Minibinder design against a YokE-like PH domain-containing protein

The target is a YokE-like PH domain-containing protein from Actinocatenispora.

Target sequence: MDTFSLSLLPAAADAGLDTLTVSRHVPVFRRDVGRHDTTLAVAQCVDPNRFINAGLVLLLTRRRLVVTRQSRLFDRVRPLISADLTELAEIDWTPRDRIGLLDLRFAVDGDRHHLWVRAPHRQQLGHLVSVFGRTFAAGTDELAARRHAPGRNIPRQR

Starting binder: SDDLDEDLDDDDPNIDDKKRALAKQIFAEMKEMIVMHFPLRGLDDSEGFKEAMEEANRLQAEIEAMIPQLTAEEFLDSLRAAAKRLQALAN

In silico complex, binder last:
């Protein structure tokens, strides 16, 4: 079992996704996600501009963002959004604690997307906020590199 | 919004039961969208919220009662029309 699969199952359980839903989406995820990739979060989501939303699942890994859609009457799943994280622009995430969702916006190739990522409980919402913050907050790895660079006073000097 | 890609077969002897199950699922999801939309804008006590929820219940009852008389295409179109109506009330 590869790193992606081993990391996906606990993330799906924490997000309240049942095993049948996961098993139907995994083959589609695997078309775009490498075997060495690591699942950071998986969650149900909806497009707030559509009142009929087929079962959407968002997958965030260390390398990719994938959104898949499942047919209501059949087990067919297909990708709607699939992007390397470096292809995402203008990403913004805002927790909405009262209704248990992460308000997510981003652009891929000039196409803007707006999703409400669902969190079944407060701990999962906190996890989503933490994961998106660590993944997309400006320069986390860049800031760590700056702190070790000679002559820069930001990372070493307090 | 058109996320309905279902293959309903009018020759299926269980077609009316499948339509009923789908209508219940779709209207539950649309009511959930109403519940999410109004509180995010601070409108959860508003007349608009009450109107949207009452309209959702009315449309569901109307469509469910019409199921035996609708073709699969007409049924799906009625769900799409309901979604458009409810989205307009929520915007």
């Amino acid at each position: 079992m590869d790193t992606f699969s081993l990391s996906l199952l606990p993330a799906a359980a924490d997000a309240g996704l049942d095993t049948l839903t996961v098993s139907r989406h995994v083959p589609v995820f695997r078309r775009d996600v490498g075997r060495h990739d690591t699942t950071l979060a998986v969650a149900q989501c909806v497009d707030p501009n559509r009142f009929i939303n087929a079962g959407l699942v968002l997958l965030l890994t260390r390398r990719r963002l994938v959104v898949t859609r499942q047919s209501r009457l059949f087990d067919r799943v297909r990708p709607l959004i699939s992007a390397d994280l470096t292809e995402l622009a203008e990403i913004d995430w805002t927790p909405r604690d009262r209704i248990g969702l992460l308000d997510l916006r981003f652009a891929v190739d000039g196409d803007r997307h707006h999703l409400w990522v669902r969190a079944p409980h407060r701990q999962q919402l906190g996890h989503l906020v933490s994961v998106f913050g660590r993944t997309f907050a400006a320069g986390t790895d860049e800031l760590a590199a700056r702190r070790h660079a000679p002559g820069r006073n930001i990372p070493r000097q307090r | 919004s058109d996320d309905l890609d279902e293959d309903l077969d009018d020759d299926d002897p269980n077609i009316d039961d499948k339509k009923r199950a789908l209508a219940k699922q779709i209207f539950a999801e649309m009511k959930e969208m109403i519940v999410m939309h109004f509180p995010l804008r601070g409108l959860d006590d508003s007349e608009g919220f009450k109107e949207a929820m009452e309209e959702a219940n009315r449309l569901q009852a109307e469509i469910e009662a019409m199921i035996p008389q609708l073709t699969a295409e007409e049924f799906l179109d009625s769900l799409r029309a309901a979604a458009k109506r409810l989205q307009a009330l929520a915007n």

All structures and binding effects described here are computed, and none has been measured.

Variant 1. E6L/H37L is predicted to weaken binding, so the starting design remains the baseline. In the binder's N-terminal loop, Glu6 hydrogen-bonds to the backbone of target Arg72 and Leu73, and in helix 1, His37 does the same with target Pro48. The leucines keep some packing, but their side chains cannot form these bonds, which may explain the loss.

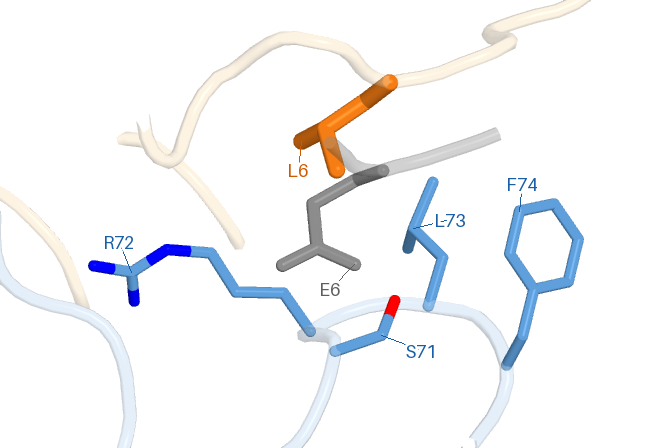
E6L, with the old side chain in gray, the new one in orange, and target Ser71, Arg72, Leu73 and Phe74 in blue. Here and below, any dashes link polar atoms that lie close in one sampled model; the description keeps to bonds found in a majority of the models.

Variant 2. S1G/L8W/E29A leaves predicted binding about the same and is not kept. Trp8 lies against target Leu73 as leucine did. Ala29 gives up a salt bridge to target Arg72, while Gly1 gains a backbone hydrogen bond to target Arg69, possibly in compensation.

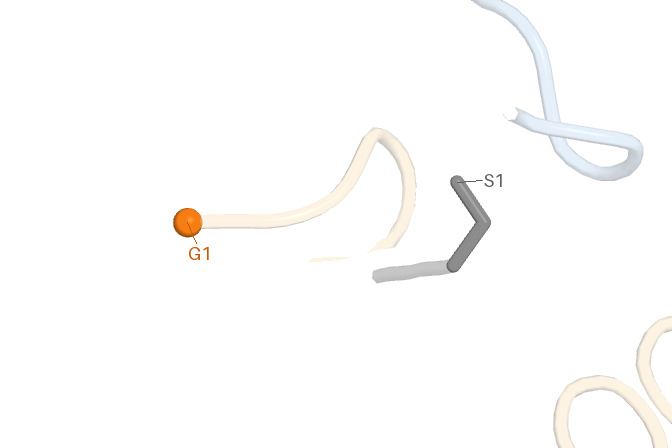
S1G, with the old binder laid onto the new pose and no target residue near enough to draw.

Variant 3. Q25L/L40D is expected to help and becomes the baseline. In helix 1, Gln25 only grazed target Arg72, whereas Leu25 rests on target Leu73. Position 40 trades packing against target Arg96, Ile99 and Trp116 for a salt bridge to Arg98. Either the hydrophobic pairing or the charge pairing could account for the gain.

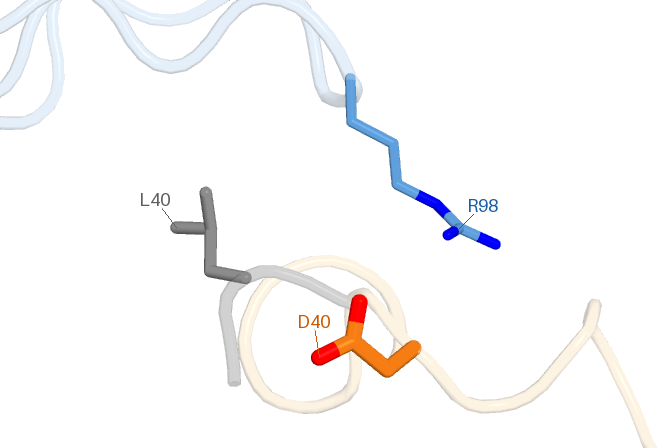
L40D and target Arg98, with the old binder laid onto the new pose.

Variant 4. S1D/M36L makes no clear difference to modelled binding, and the baseline stands. Asp1 ties a previously unengaged terminus to target Arg50 and Arg78 through salt bridges. Leu36 keeps methionine's contact with target Trp116 but loses Val46. The effects may cancel, or both may be small.

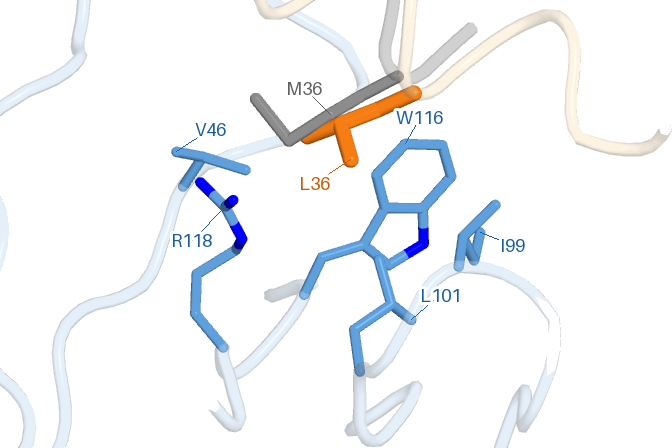
M36L among target Val46, Ile99, Leu101, Trp116 and Arg118.

Variant 5. L22R/I34K is predicted to weaken binding sharply and is dropped. In the baseline, Leu22 sits against target Leu73 and Ile34 brushes target Phe51. Positive charges plausibly suit neither these hydrophobic neighbors nor the arginine-rich site, but the complex is too uncertain to show new contacts.

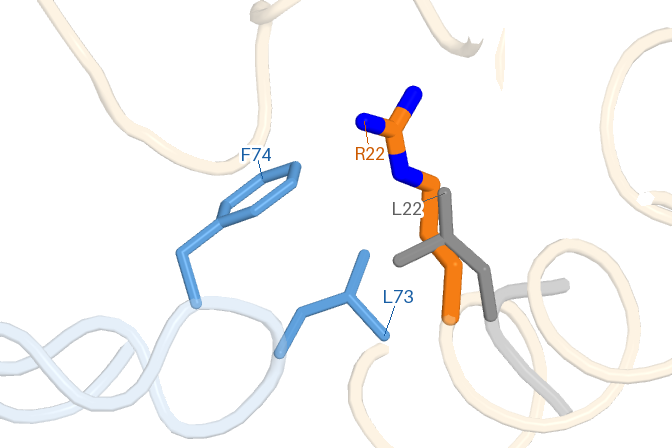
L22R near target Leu73 and Phe74.

Variant 6. I26L/M33F is expected to hurt badly and is set aside. Position 26 moves from target Ile52 to Arg72. Met33 nestles among target Val46, Pro48, Phe51 and Ala54, while Phe33 exchanges Pro48 and Ala54 for Arg50 and Asn53. A rigid ring may fit less well than flexible methionine, though either mutation could be responsible.

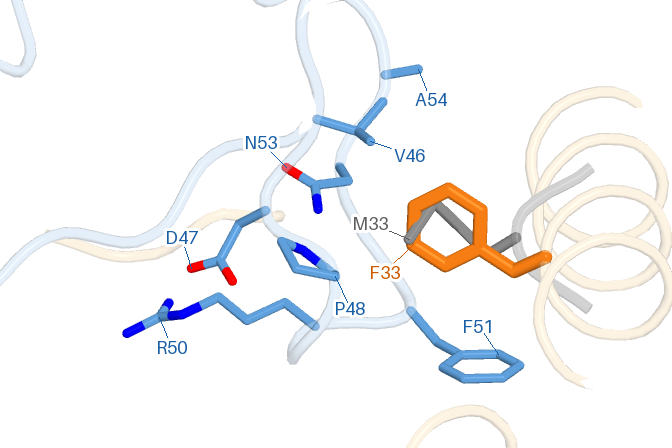
M33F with target Val46, Pro48, Arg50, Phe51, Asn53 and Ala54.

Variant 7. With E29D/A90K, predicted binding holds level and the baseline is unchanged. Asp29 turns a marginal contact with target Arg72 into a salt bridge, and Lys90 in helix 3 meets target Phe51 as alanine did. Lost packing by binder Leu25 and Met33 may offset the new bridge.

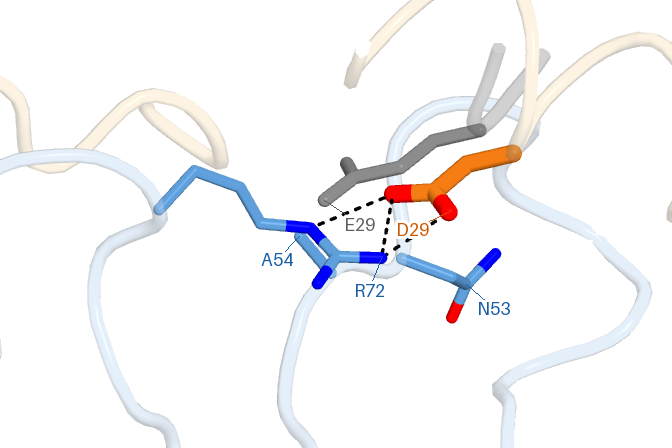
E29D beside target Asn53, Ala54 and Arg72.

Variant 8. I34R/M36H/Q87M is predicted to weaken binding greatly and is discarded. No reliable binding mode emerges, so new contacts cannot explain the result. The mutations replace Met36, which packs against target Val46 and Trp116, and Gln87, which hydrogen-bonds to the backbone of target Asn49. As in variant 5, a positive charge at binder position 34 is a suspect.

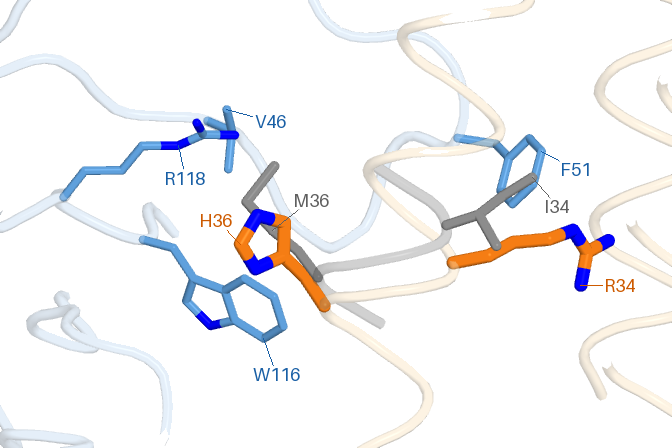
M36H and I34R with target Val46, Phe51, Trp116 and Arg118.

Variant 9. E6D/D40E is expected neither to help nor to hurt and is not adopted. Glu6 has no stable partner in this baseline, while Asp6 forms a salt bridge to target Arg72 and hydrogen bonds to the nearby backbone. The longer Glu40 loses the bridge to target Arg98, perhaps cancelling that gain.

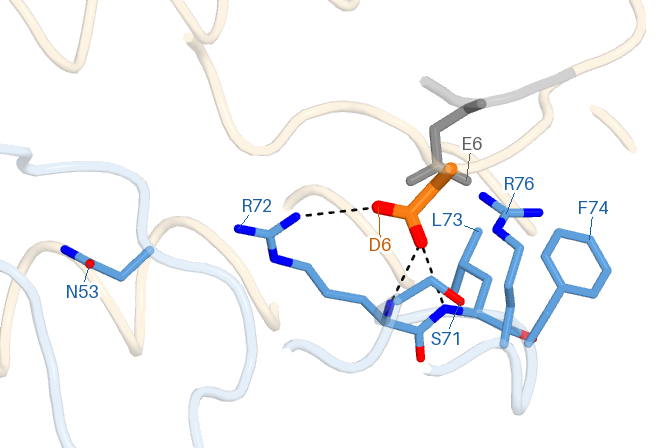
E6D near target Ser71, Arg72, Leu73 and Arg76.

Variant 10. Predicted binding is essentially unchanged by D5S/D40E/Q87N, which is not carried forward. The salt bridges from positions 5 and 40 to target Arg76 and Arg98 disappear. The shorter Asn87 stays on target Phe51 but loses the hydrogen bond to Asn49. The binder shifts, and new contacts from its Leu22, Ile26 and Glu29 to target Arg72 may compensate.

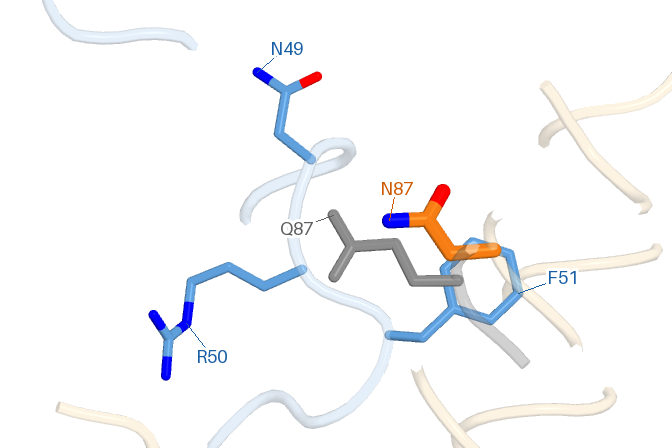
Q87N beside target Asn49, Arg50 and Phe51.

Variant 11. M33W/H37F/L86I is expected to hurt severely, so the baseline stays. Of methionine's target partners, Trp33 retains only Phe51. Phe37 keeps only target Trp116 and cannot hydrogen-bond to the Pro48 backbone. Ile86 still touches target Phe51, making the two aromatic replacements the likelier causes.

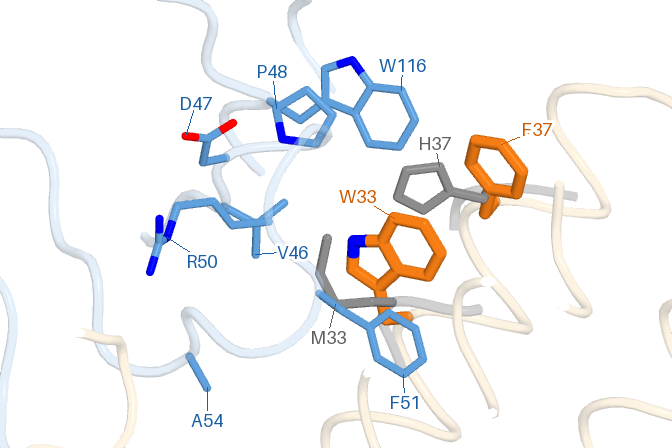
M33W and H37F with target Val46, Pro48, Phe51, Ala54 and Trp116.

Variant 12. L22N/M33N is predicted to weaken binding by a wide margin and is dropped. Asn22 still meets target Leu73, now with a polar amide. Asn33 hydrogen-bonds to the backbone of target Phe51 but leaves Val46, Pro48 and Ala54. The new bond apparently cannot repay the lost hydrophobic packing.

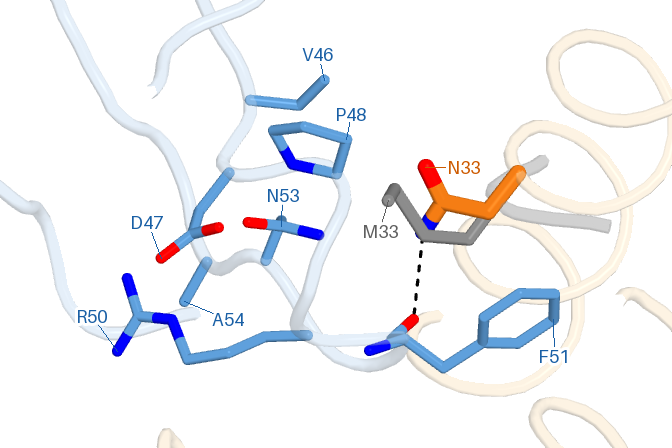
M33N among target Val46, Pro48, Phe51 and Ala54.

Variant 13. For L25D/M36Q, the prediction is much weaker binding, and the baseline holds. Asp25 loses leucine's contact with target Leu73, Gln36 keeps target Trp116 but loses Val46, and the binder shifts. Other variants lose these contacts without penalty, so placing polar groups beside hydrophobic surface may be the greater cost.

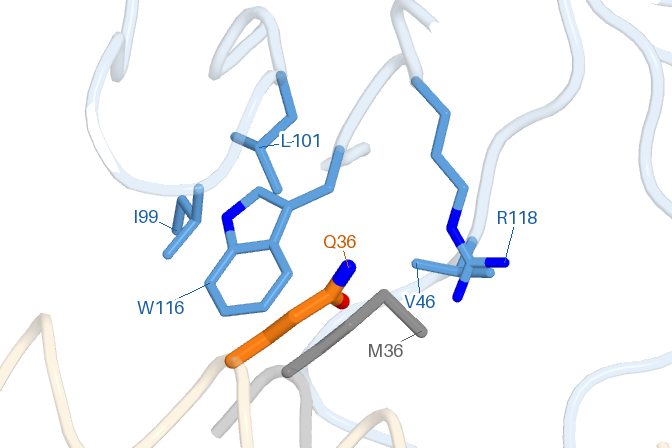
M36Q with target Val46, Ile99, Leu101, Trp116 and Arg118.

Variant 14. A21I/P39K is predicted to strengthen binding and joins the baseline. Ile21 lightly touches target Leu73, where alanine had no lasting contact. Lys39 keeps proline's contact with target Ile99 and adds Arg98, presumably through its hydrocarbon stem. Binder Glu6 also re-engages target Arg72. Removing proline may steady helix 1, although neither mutation is tested alone.

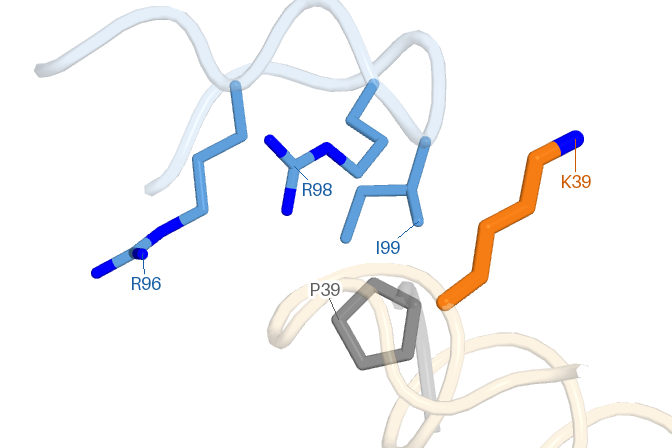
P39K near target Arg96, Arg98 and Ile99.

Variant 15. D3A/I34L/M36L is expected to help and becomes the baseline. Asp3 only skimmed target Arg69, whereas Ala3 packs against target Ile52 and Asn53 and makes a backbone hydrogen bond to Arg72. Leu34 preserves the contact with target Phe51, and Leu36 extends from target Trp116 to Ile99 and Leu101. Broader packing is a plausible cause, but M36L brought no net gain in variant 4, so any benefit from it may depend on context.

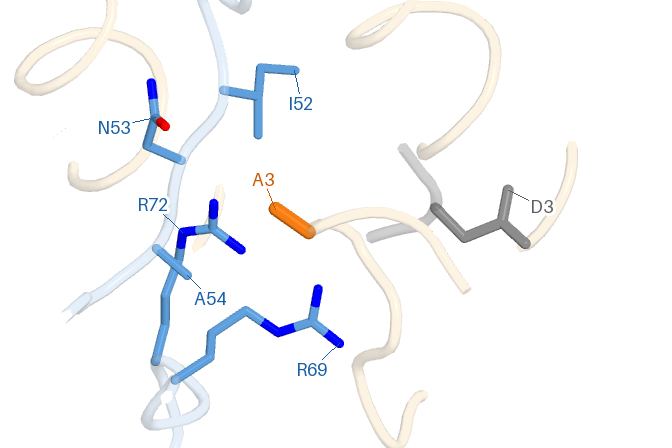
D3A with target Ile52, Asn53, Ala54, Arg69 and Arg72, the old binder laid onto the new pose.

The best design is variant 15, which carries D3A/A21I/Q25L/I34L/M36L/P39K/L40D. Its interface is confidently modelled, and it is predicted to bind far more strongly than the start.

Final binder: SDALDEDLDDDDPNIDDKKRILAKLIFAEMKEMLVLHFKDRGLDDSEGFKEAMEEANRLQAEIEAMIPQLTAEEFLDSLRAAAKRLQALAN

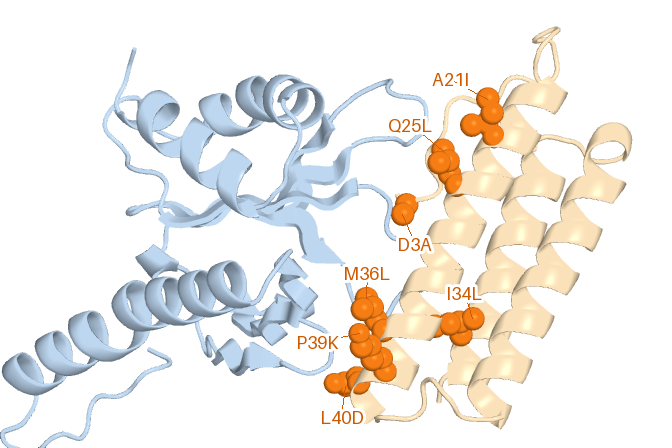
The final complex, with the target in pale blue, the binder in pale orange and side chains that differ from the start as orange spheres.

The predictions favor a hydrophobic face on binder helix 1. At its center, flexible Met33 fits against target Val46, Pro48 and Phe51, and His37 combines packing with a hydrogen bond to the Pro48 backbone. Binder position 34 suits leucine or isoleucine beside target Phe51, and position 36 suits leucine or methionine against target Trp116. Nonpolar side chains at binder positions 21, 22, 25, 26 and 30 cover target Ile52, Arg72 and Leu73, while helix 3 adds packing around Phe51.

At the rim, the favored design places binder Asp40 near target Arg96 and Arg98, lysine in place of proline at 39, and a small alanine at 3. Acidic loop residues complement the target's arginines, but rearranging those salt bridges brings little predicted gain. The predictions disfavor aromatic residues or asparagine at binder position 33, loss of the hydrogen bond at 37, positive charge at 34, polar replacements at 22 or 36, and aspartate at 25. Each preference is inferred from mutations made in combination.